The site on this peptidylprolyl isomerase posed a mixed chemical problem: a nanobody had to fit a pocket lined with aromatic rings while also meeting a rim that was charged in places and proline-rich elsewhere. All structures and shifts in binding below were computed rather than measured.

Target sequence: MGVTVETLSPGDGVSFPRKGDTVQMHYVGTLKADGSKFDSSRDRNKPFVTQIGVGKVIRGWDEGVPQLSLGQKAILTCTPDYAYGAGGYPPVIPPNSTLCFEVELLKIN

Starting nanobody: QLQLVESGGGLVQAGGSMRLSCAASRNIDDLYLGWHRQAPGKQRELVAKIAPDLTDYADSVKGRFTISRDNTKNTVYLQMNSLKVEDTAVYYCAAKHILAVHYYWGQGTQVTVSS

Here is the predicted structure of the unmutated complex.
Amino acid sequence: MGVTVETLSPGDGVSFPRKGDTVQMHYVGTLKADGSKFDSSRDRNKPFVTQIGVGKVIRGWDEGVPQLSLGQKAILTCTPDYAYGAGGYPPVIPPNSTLCFEVELLKIN
Amino acid sequence: QLQLVESGGGLVQAGGSMRLSCAASRNIDDLYLGWHRQAPGKQRELVAKIAPDLTDYADSVKGRFTISRDNTKNTVYLQMNSLKVEDTAVYYCAAKHILAVHYYWGQGTQVTVSS
């Protein structure tokens, strides 16, 4: 699977995002290769809000976030083809980068 | 839902300077912002990009152009110094959240550098 989910703290175990739902998330994004941080909603103290499952965000999120229940903290590990692929996203994400996202699902709709 | 409006373009002599502005319709704190340009008969190319913490420039403009942002005004700037005729192009503002698939683009502003 191009994304794996490793639980850090359980959620409610019953409330999961469905396709087209709006989620509010905190995340810290790091490069797996060296652990360096490339972005963080926590540093901005501002949750990221997006529709999920509809191609608005990278595939690793579209497929990984629906596996989280409300309140869950987890690490999403996304292979390059589920993230930014061979091109990366210069200057912060090199080509062919595996990304780790420490995430928290704060709200569904 | 993000609109970008460029301004500040025009005619300038070679060796001169010009500053472009791009006003965003909403808060830009979490966005990657950039300037691209398209010369007549050529493909659009990246000129400069600014992340929250880092900048990146095309080789052809390093040392001459500076990108900056003012988050309180939701505005990104491109300061262009030591302009060359080869810098003549339409300059476009672009923005996206890093996790988003889709870029937002402005309508462009013309920069013409005369010899």

Numbering runs sequentially along each chain rather than by an antibody scheme. Each round modified the reference, meaning the best design up to that point.

## Round 1: L99Y

The L99Y variant was predicted to be a far worse binder than the reference. In CDR3, Leu99 had nestled among target Tyr27, Phe48, Ile58, Trp61 and Phe101, with a backbone hydrogen bond to Ile58. The variant could not be placed reliably, perhaps because tyrosine was too large and polar for that pocket.

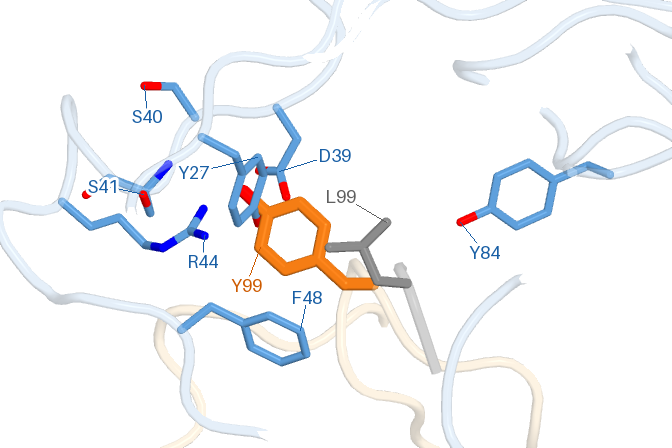
L99Y laid onto the reference pose near target Tyr27, Phe48 and Tyr84, with the old side chain gray, the new one orange and target residues blue. Dashes in these pictures mark polar contacts in a single prediction; the discussion ignores those that don't recur across predictions.

## Round 2: Y103E

In a word, the prediction for Y103E was neutral. CDR3's Tyr103 had packed against and hydrogen-bonded to target Tyr89, which glutamate only grazed. Those contacts seemed dispensable, but a tie left the reference unchanged.

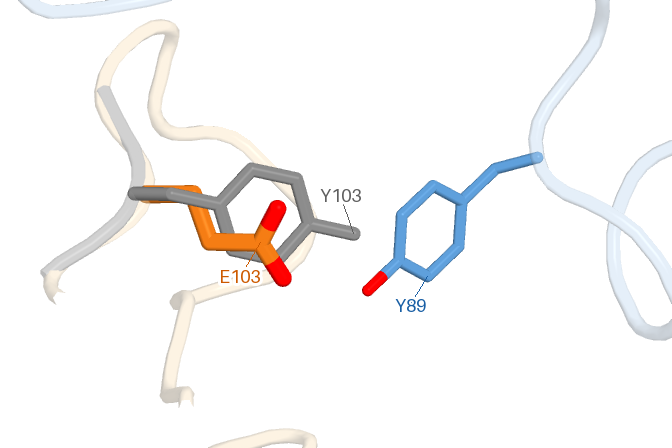
Y103E beside target Tyr89.

## Round 3: K96V/Y103V

Once K96V/Y103V was introduced, the modelled interaction weakened. Both CDR3 residues had rested against target Tyr89, whereas Val96 scarcely reached it and Val103 made no lasting contact. Given round 2, shortening Lys96 was the likelier cause, though it was not tested alone.

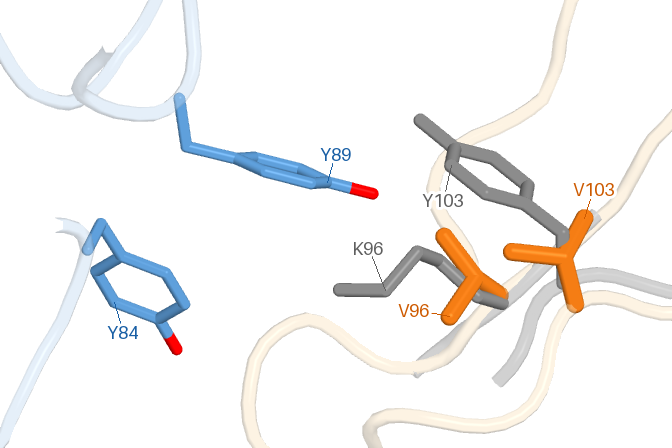
K96V/Y103V near target Tyr84 and Tyr89.

## Round 4: P52F

P52F against the reference, in predicted binding: advantage to the variant. Pro52 in CDR2 had no stable contact, while phenylalanine reached target Asp39. The larger side chain probably covered unused rim surface, and P52F was carried forward.

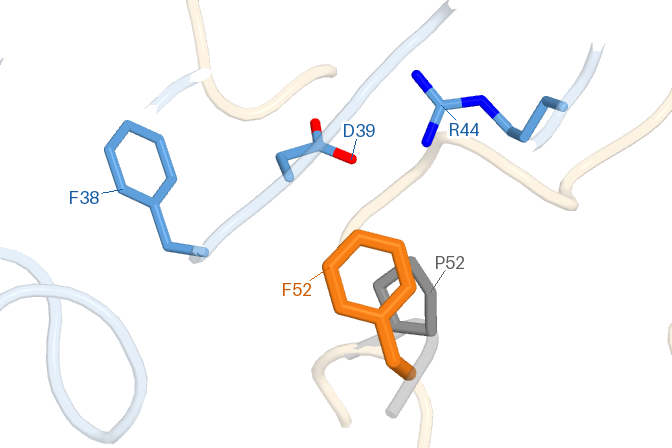
P52F near target Phe38, Asp39 and Arg44.

## Round 5: D56L/Y103D

The D56L/Y103D variant looked like a better binder in the prediction. CDR2's Asp56 had only brushed target Pro90 and Pro91, and leucine packed against both, while Asp103 gave up target Tyr89. Matching a nonpolar side chain to proline rings plausibly helped, although neither change was isolated. Both were kept.

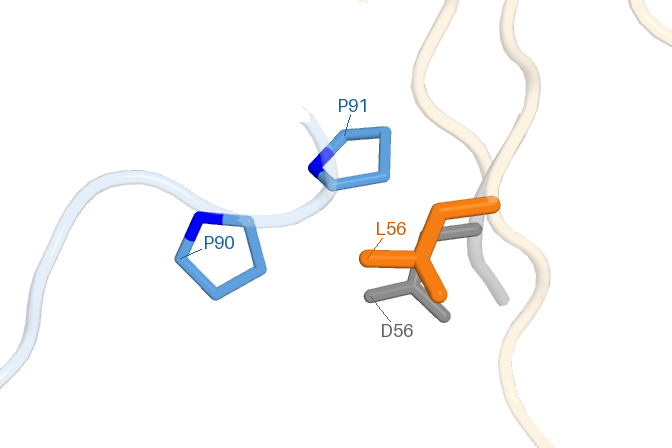
D56L beside target Pro90 and Pro91.

## Round 6: F52L

If I had to sum up the computed effect of F52L, it would be neutral. Leucine lay against target Asp39 as phenylalanine had, suggesting that this contact needed no aromatic ring. The reference retained Phe52.

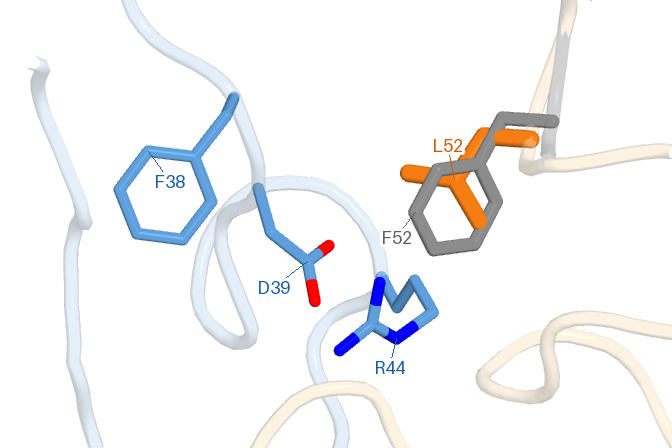
F52L near target Phe38, Asp39 and Arg44.

## Round 7: D30Y/T55L

With D30Y/T55L in place, predicted binding weakened sharply. CDR1's Asp30 had sat against target Arg44, and tyrosine preserved the contact but removed the negative charge. Leu55 in CDR2 added only a glancing touch on target Pro91. Lost charge complementarity was a reasonable, unproven explanation.

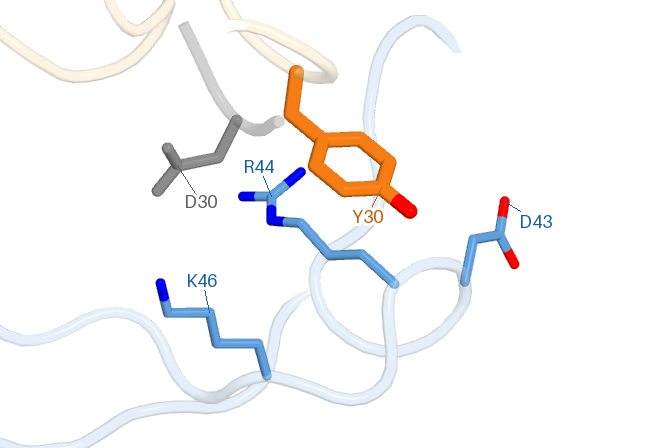
D30Y near target Asp43, Arg44 and Lys46.

## Round 8: H97V/L99R

H97V/L99R versus the reference: a large predicted advantage to the reference. CDR3's His97 had hydrogen-bonded to target Tyr27 and packed against it and Phe48, while the binder's Leu99 filled the pocket. No trustworthy pose emerged. Valine could not supply that bond, and burying arginine among hydrophobic residues was probably costly.

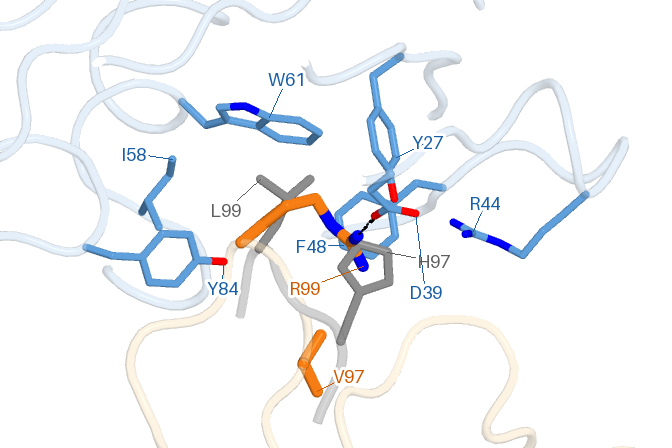
H97V/L99R with target Tyr27, Phe48, Ile58 and Trp61.

## Round 9: D30V/K49M

The D30V/K49M variant was modelled as a far worse binder. Val30 still met target Arg44, but without a charge. In CDR2, Met49 traded lysine's hydrogen bond to the target Pro90 backbone for packing on Tyr89 and Pro91, and the binder's Leu56 lost Pro90. Either lost polar interaction could have mattered.

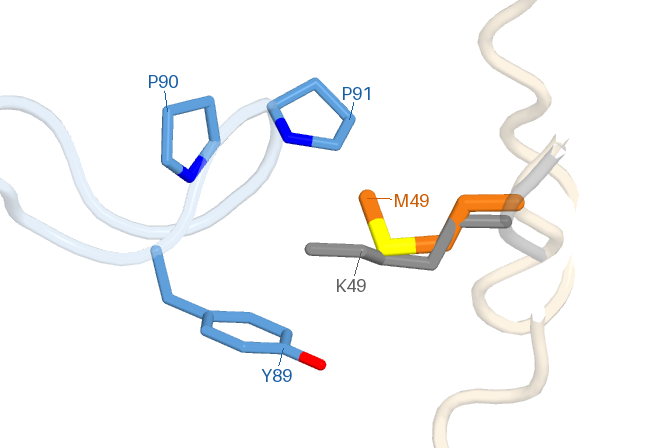
K49M near target Tyr89, Pro90 and Pro91.

## Round 10: Y32N

My one-word summary of the Y32N prediction would be better. CDR1's Tyr32 had touched target Tyr89 and Val92. Asparagine kept only Tyr89, but the binder's Phe52 and Leu54 now reached Val92, so removing the ring may have let them settle closer. Y32N joined the reference.

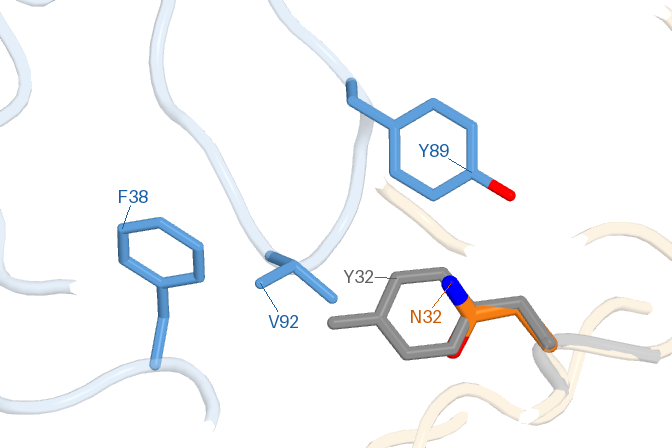
Y32N near target Phe38, Tyr89 and Val92.

## Round 11: L33F/V101I

Once L33F/V101I went in, the computed interaction strengthened. CDR3's Ile101 kept valine's backbone hydrogen bond to target Lys56 and its packing on Lys56 and Val57, and added Ile58. Position 33 in CDR1 stayed off the target, although neighbouring Asn32 gained a hydrogen bond to target Tyr89. The benefit could have been direct or indirect, and both changes were kept.

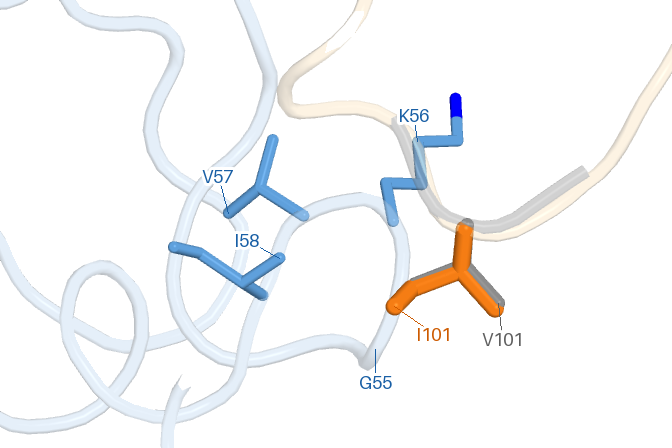
V101I beside target Gly55, Lys56, Val57 and Ile58.

## Round 12: F52V/L56Q

F52V/L56Q against the reference, in expected binding: advantage to the reference. Val52 lost phenylalanine's contacts with target Asp39 and Val92, and Gln56 held target Pro91 but not Pro90. A shorter residue and a more polar one apparently left the rim less well covered.

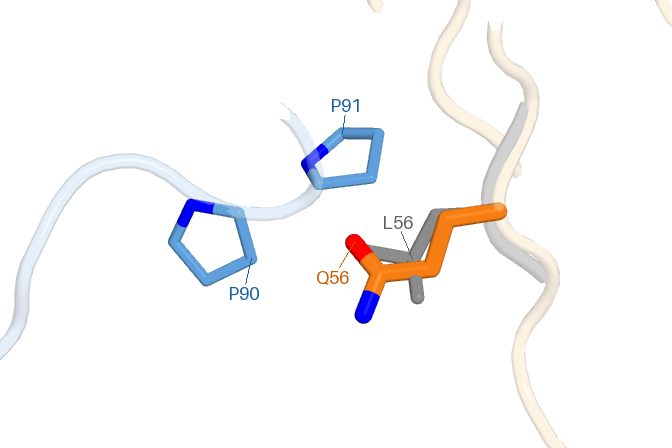
L56Q beside target Pro90 and Pro91.

## Round 13: F52M/H97I

The F52M/H97I variant looked like a far worse binder when modelled. Met52 kept target Val92 and exchanged Asp39 for Phe38. Ile97 kept target Phe48 but lost both the packing and the hydrogen bond with Tyr27. Since position 52 had tolerated leucine, I suspected the loss of histidine, though the pair could not settle it.

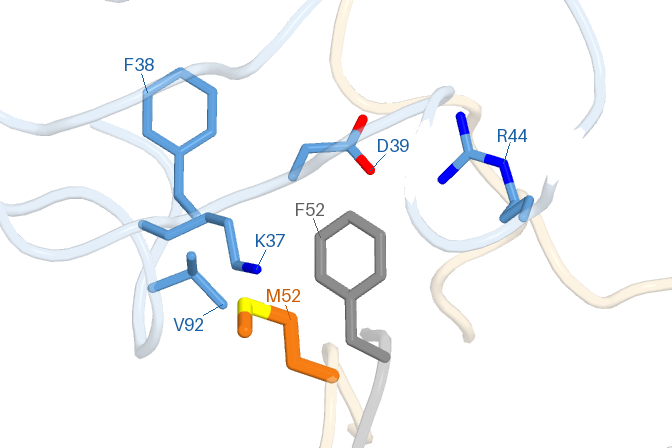
F52M near target Phe38, Asp39 and Val92.

## Round 14: I101L

The word for I101L, as predicted, was neutral. Leucine preserved the backbone bond to target Lys56 and the packing from Lys56 to Ile58, while adding Gly55. This loop seemed indifferent to where the side chain branched, and the binder kept Ile101.

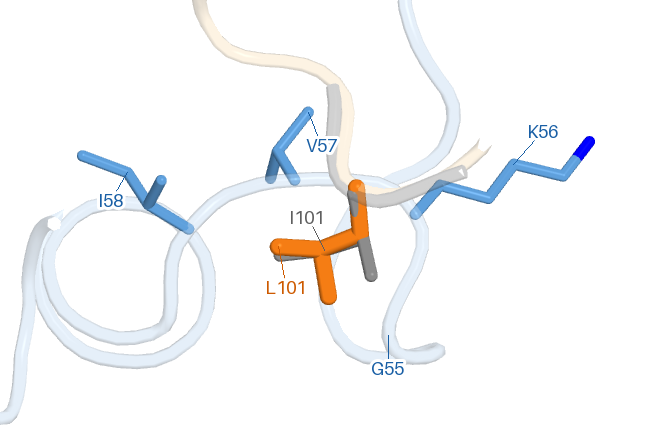
I101L beside target Gly55, Lys56, Val57 and Ile58.

## Round 15: D30L/K96T

After D30L/K96T was introduced, the predicted interaction became much weaker. Leu30 kept target Arg44 and added Phe48, and Thr96 packed against target Tyr89, which lysine by now only skimmed. The added packing did not explain the drop, but removing two charges might have.

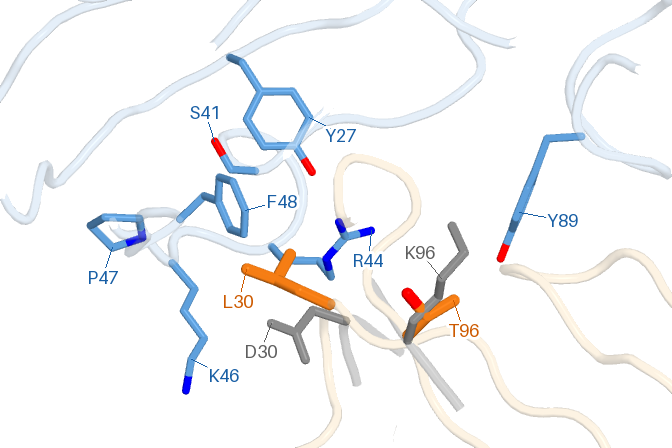
D30L/K96T with target Arg44, Phe48 and Tyr89.

## Round 16: T55E/K96F

T55E/K96F versus the reference, in computed binding: the reference by a wide margin. Glu55 lost threonine's faint contact with target Pro91. Phe96 packed against target Tyr89, but the binder's Asn32 and Lys49 both lost their hold on that ring, suggesting that phenylalanine crowded them out.

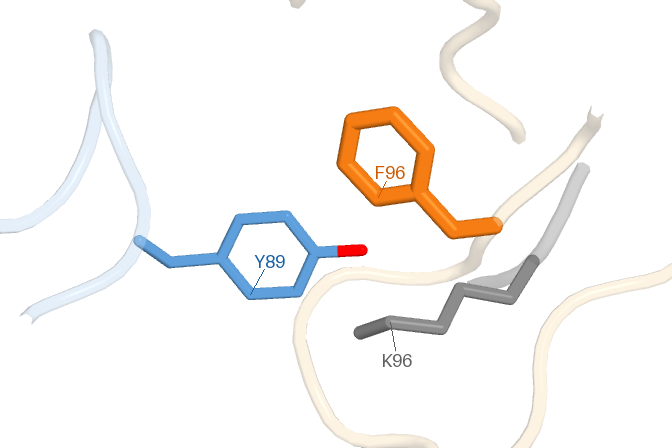
K96F beside target Tyr89.

## Round 17: D30W

The D30W variant came out as a worse predicted binder. Tryptophan kept target Arg44 and spread over Ser41, Lys46, Pro47 and Phe48. This single change gave the clearest sign that an acid suited this basic patch better than broad, uncharged contact did.

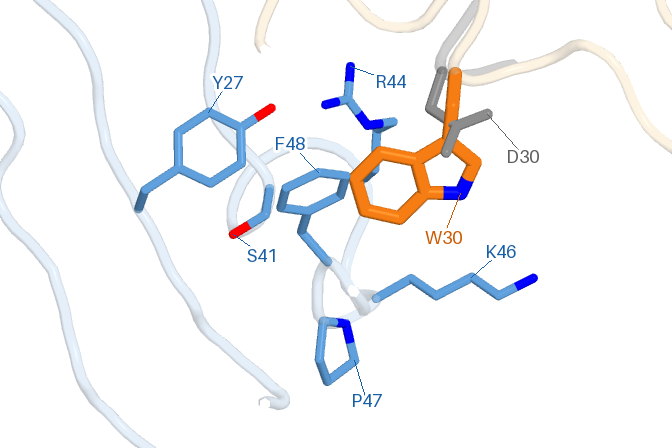
D30W near target Ser41, Arg44, Lys46, Pro47 and Phe48.

## Round 18: I101V/H102D

Summed up in a word, the modelled effect of I101V/H102D was neutral, so neither change was kept. Val101 lost target Ile58 but retained the backbone bond to Lys56, and CDR3's Asp102 lost histidine's marginal contact with target Gly55. Unless the two changes offset each other, isoleucine's extra reach counted for little, hinting that L33F had contributed in round 11.

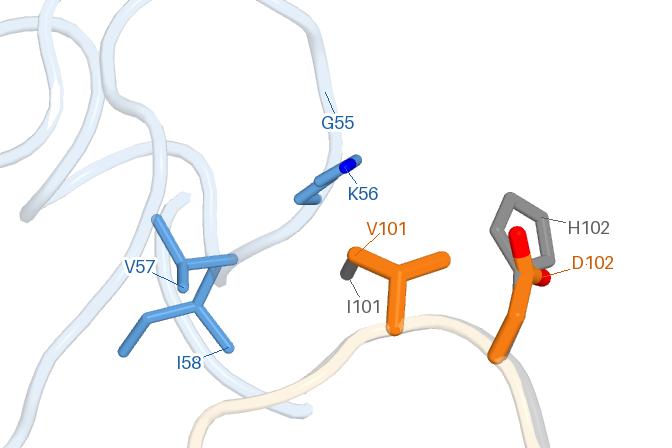
I101V/H102D beside target Gly55, Lys56, Val57 and Ile58.

## What the predictions favored

The best design carried Y32N/L33F/P52F/D56L/V101I/Y103D and was predicted to bind far better than the start.

Final nanobody: QLQLVESGGGLVQAGGSMRLSCAASRNIDDLNFGWHRQAPGKQRELVAKIAFDLTLYADSVKGRFTISRDNTKNTVYLQMNSLKVEDTAVYYCAAKHILAIHDYWGQGTQVTVSS

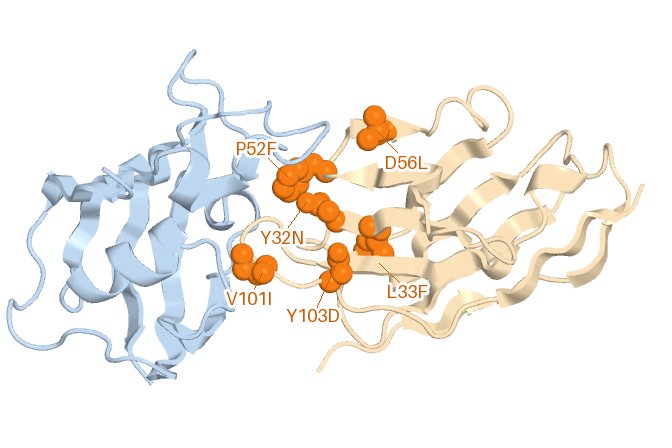
The final complex, with the target pale blue, the binder pale orange and side chains that differ from the start as orange spheres.

The predictions favored a CDR3 that placed Leu99 in the aromatic pocket, with His97 hydrogen-bonded to target Tyr27 and the Ile98 backbone to target Tyr84. Position 101 accepted several aliphatic side chains, each keeping the backbone bond to target Lys56, and position 103 needed no tyrosine.

Around the rim, they favored a sizeable hydrophobic residue at binder position 52, leucine at 56 against the target's prolines, and asparagine over tyrosine at 32. They also favored keeping Asp30 beside target Arg44, since every variant that replaced it fared worse.

The clearest things to avoid were tyrosine at 99 and loss of the acid at 30. On the weaker evidence of paired changes, the predictions also disfavored arginine at 99 and replacing the binder's Lys49, Lys96 or His97. Extra packing repeatedly failed to rescue variants that had given up a charge or hydrogen bond at these positions.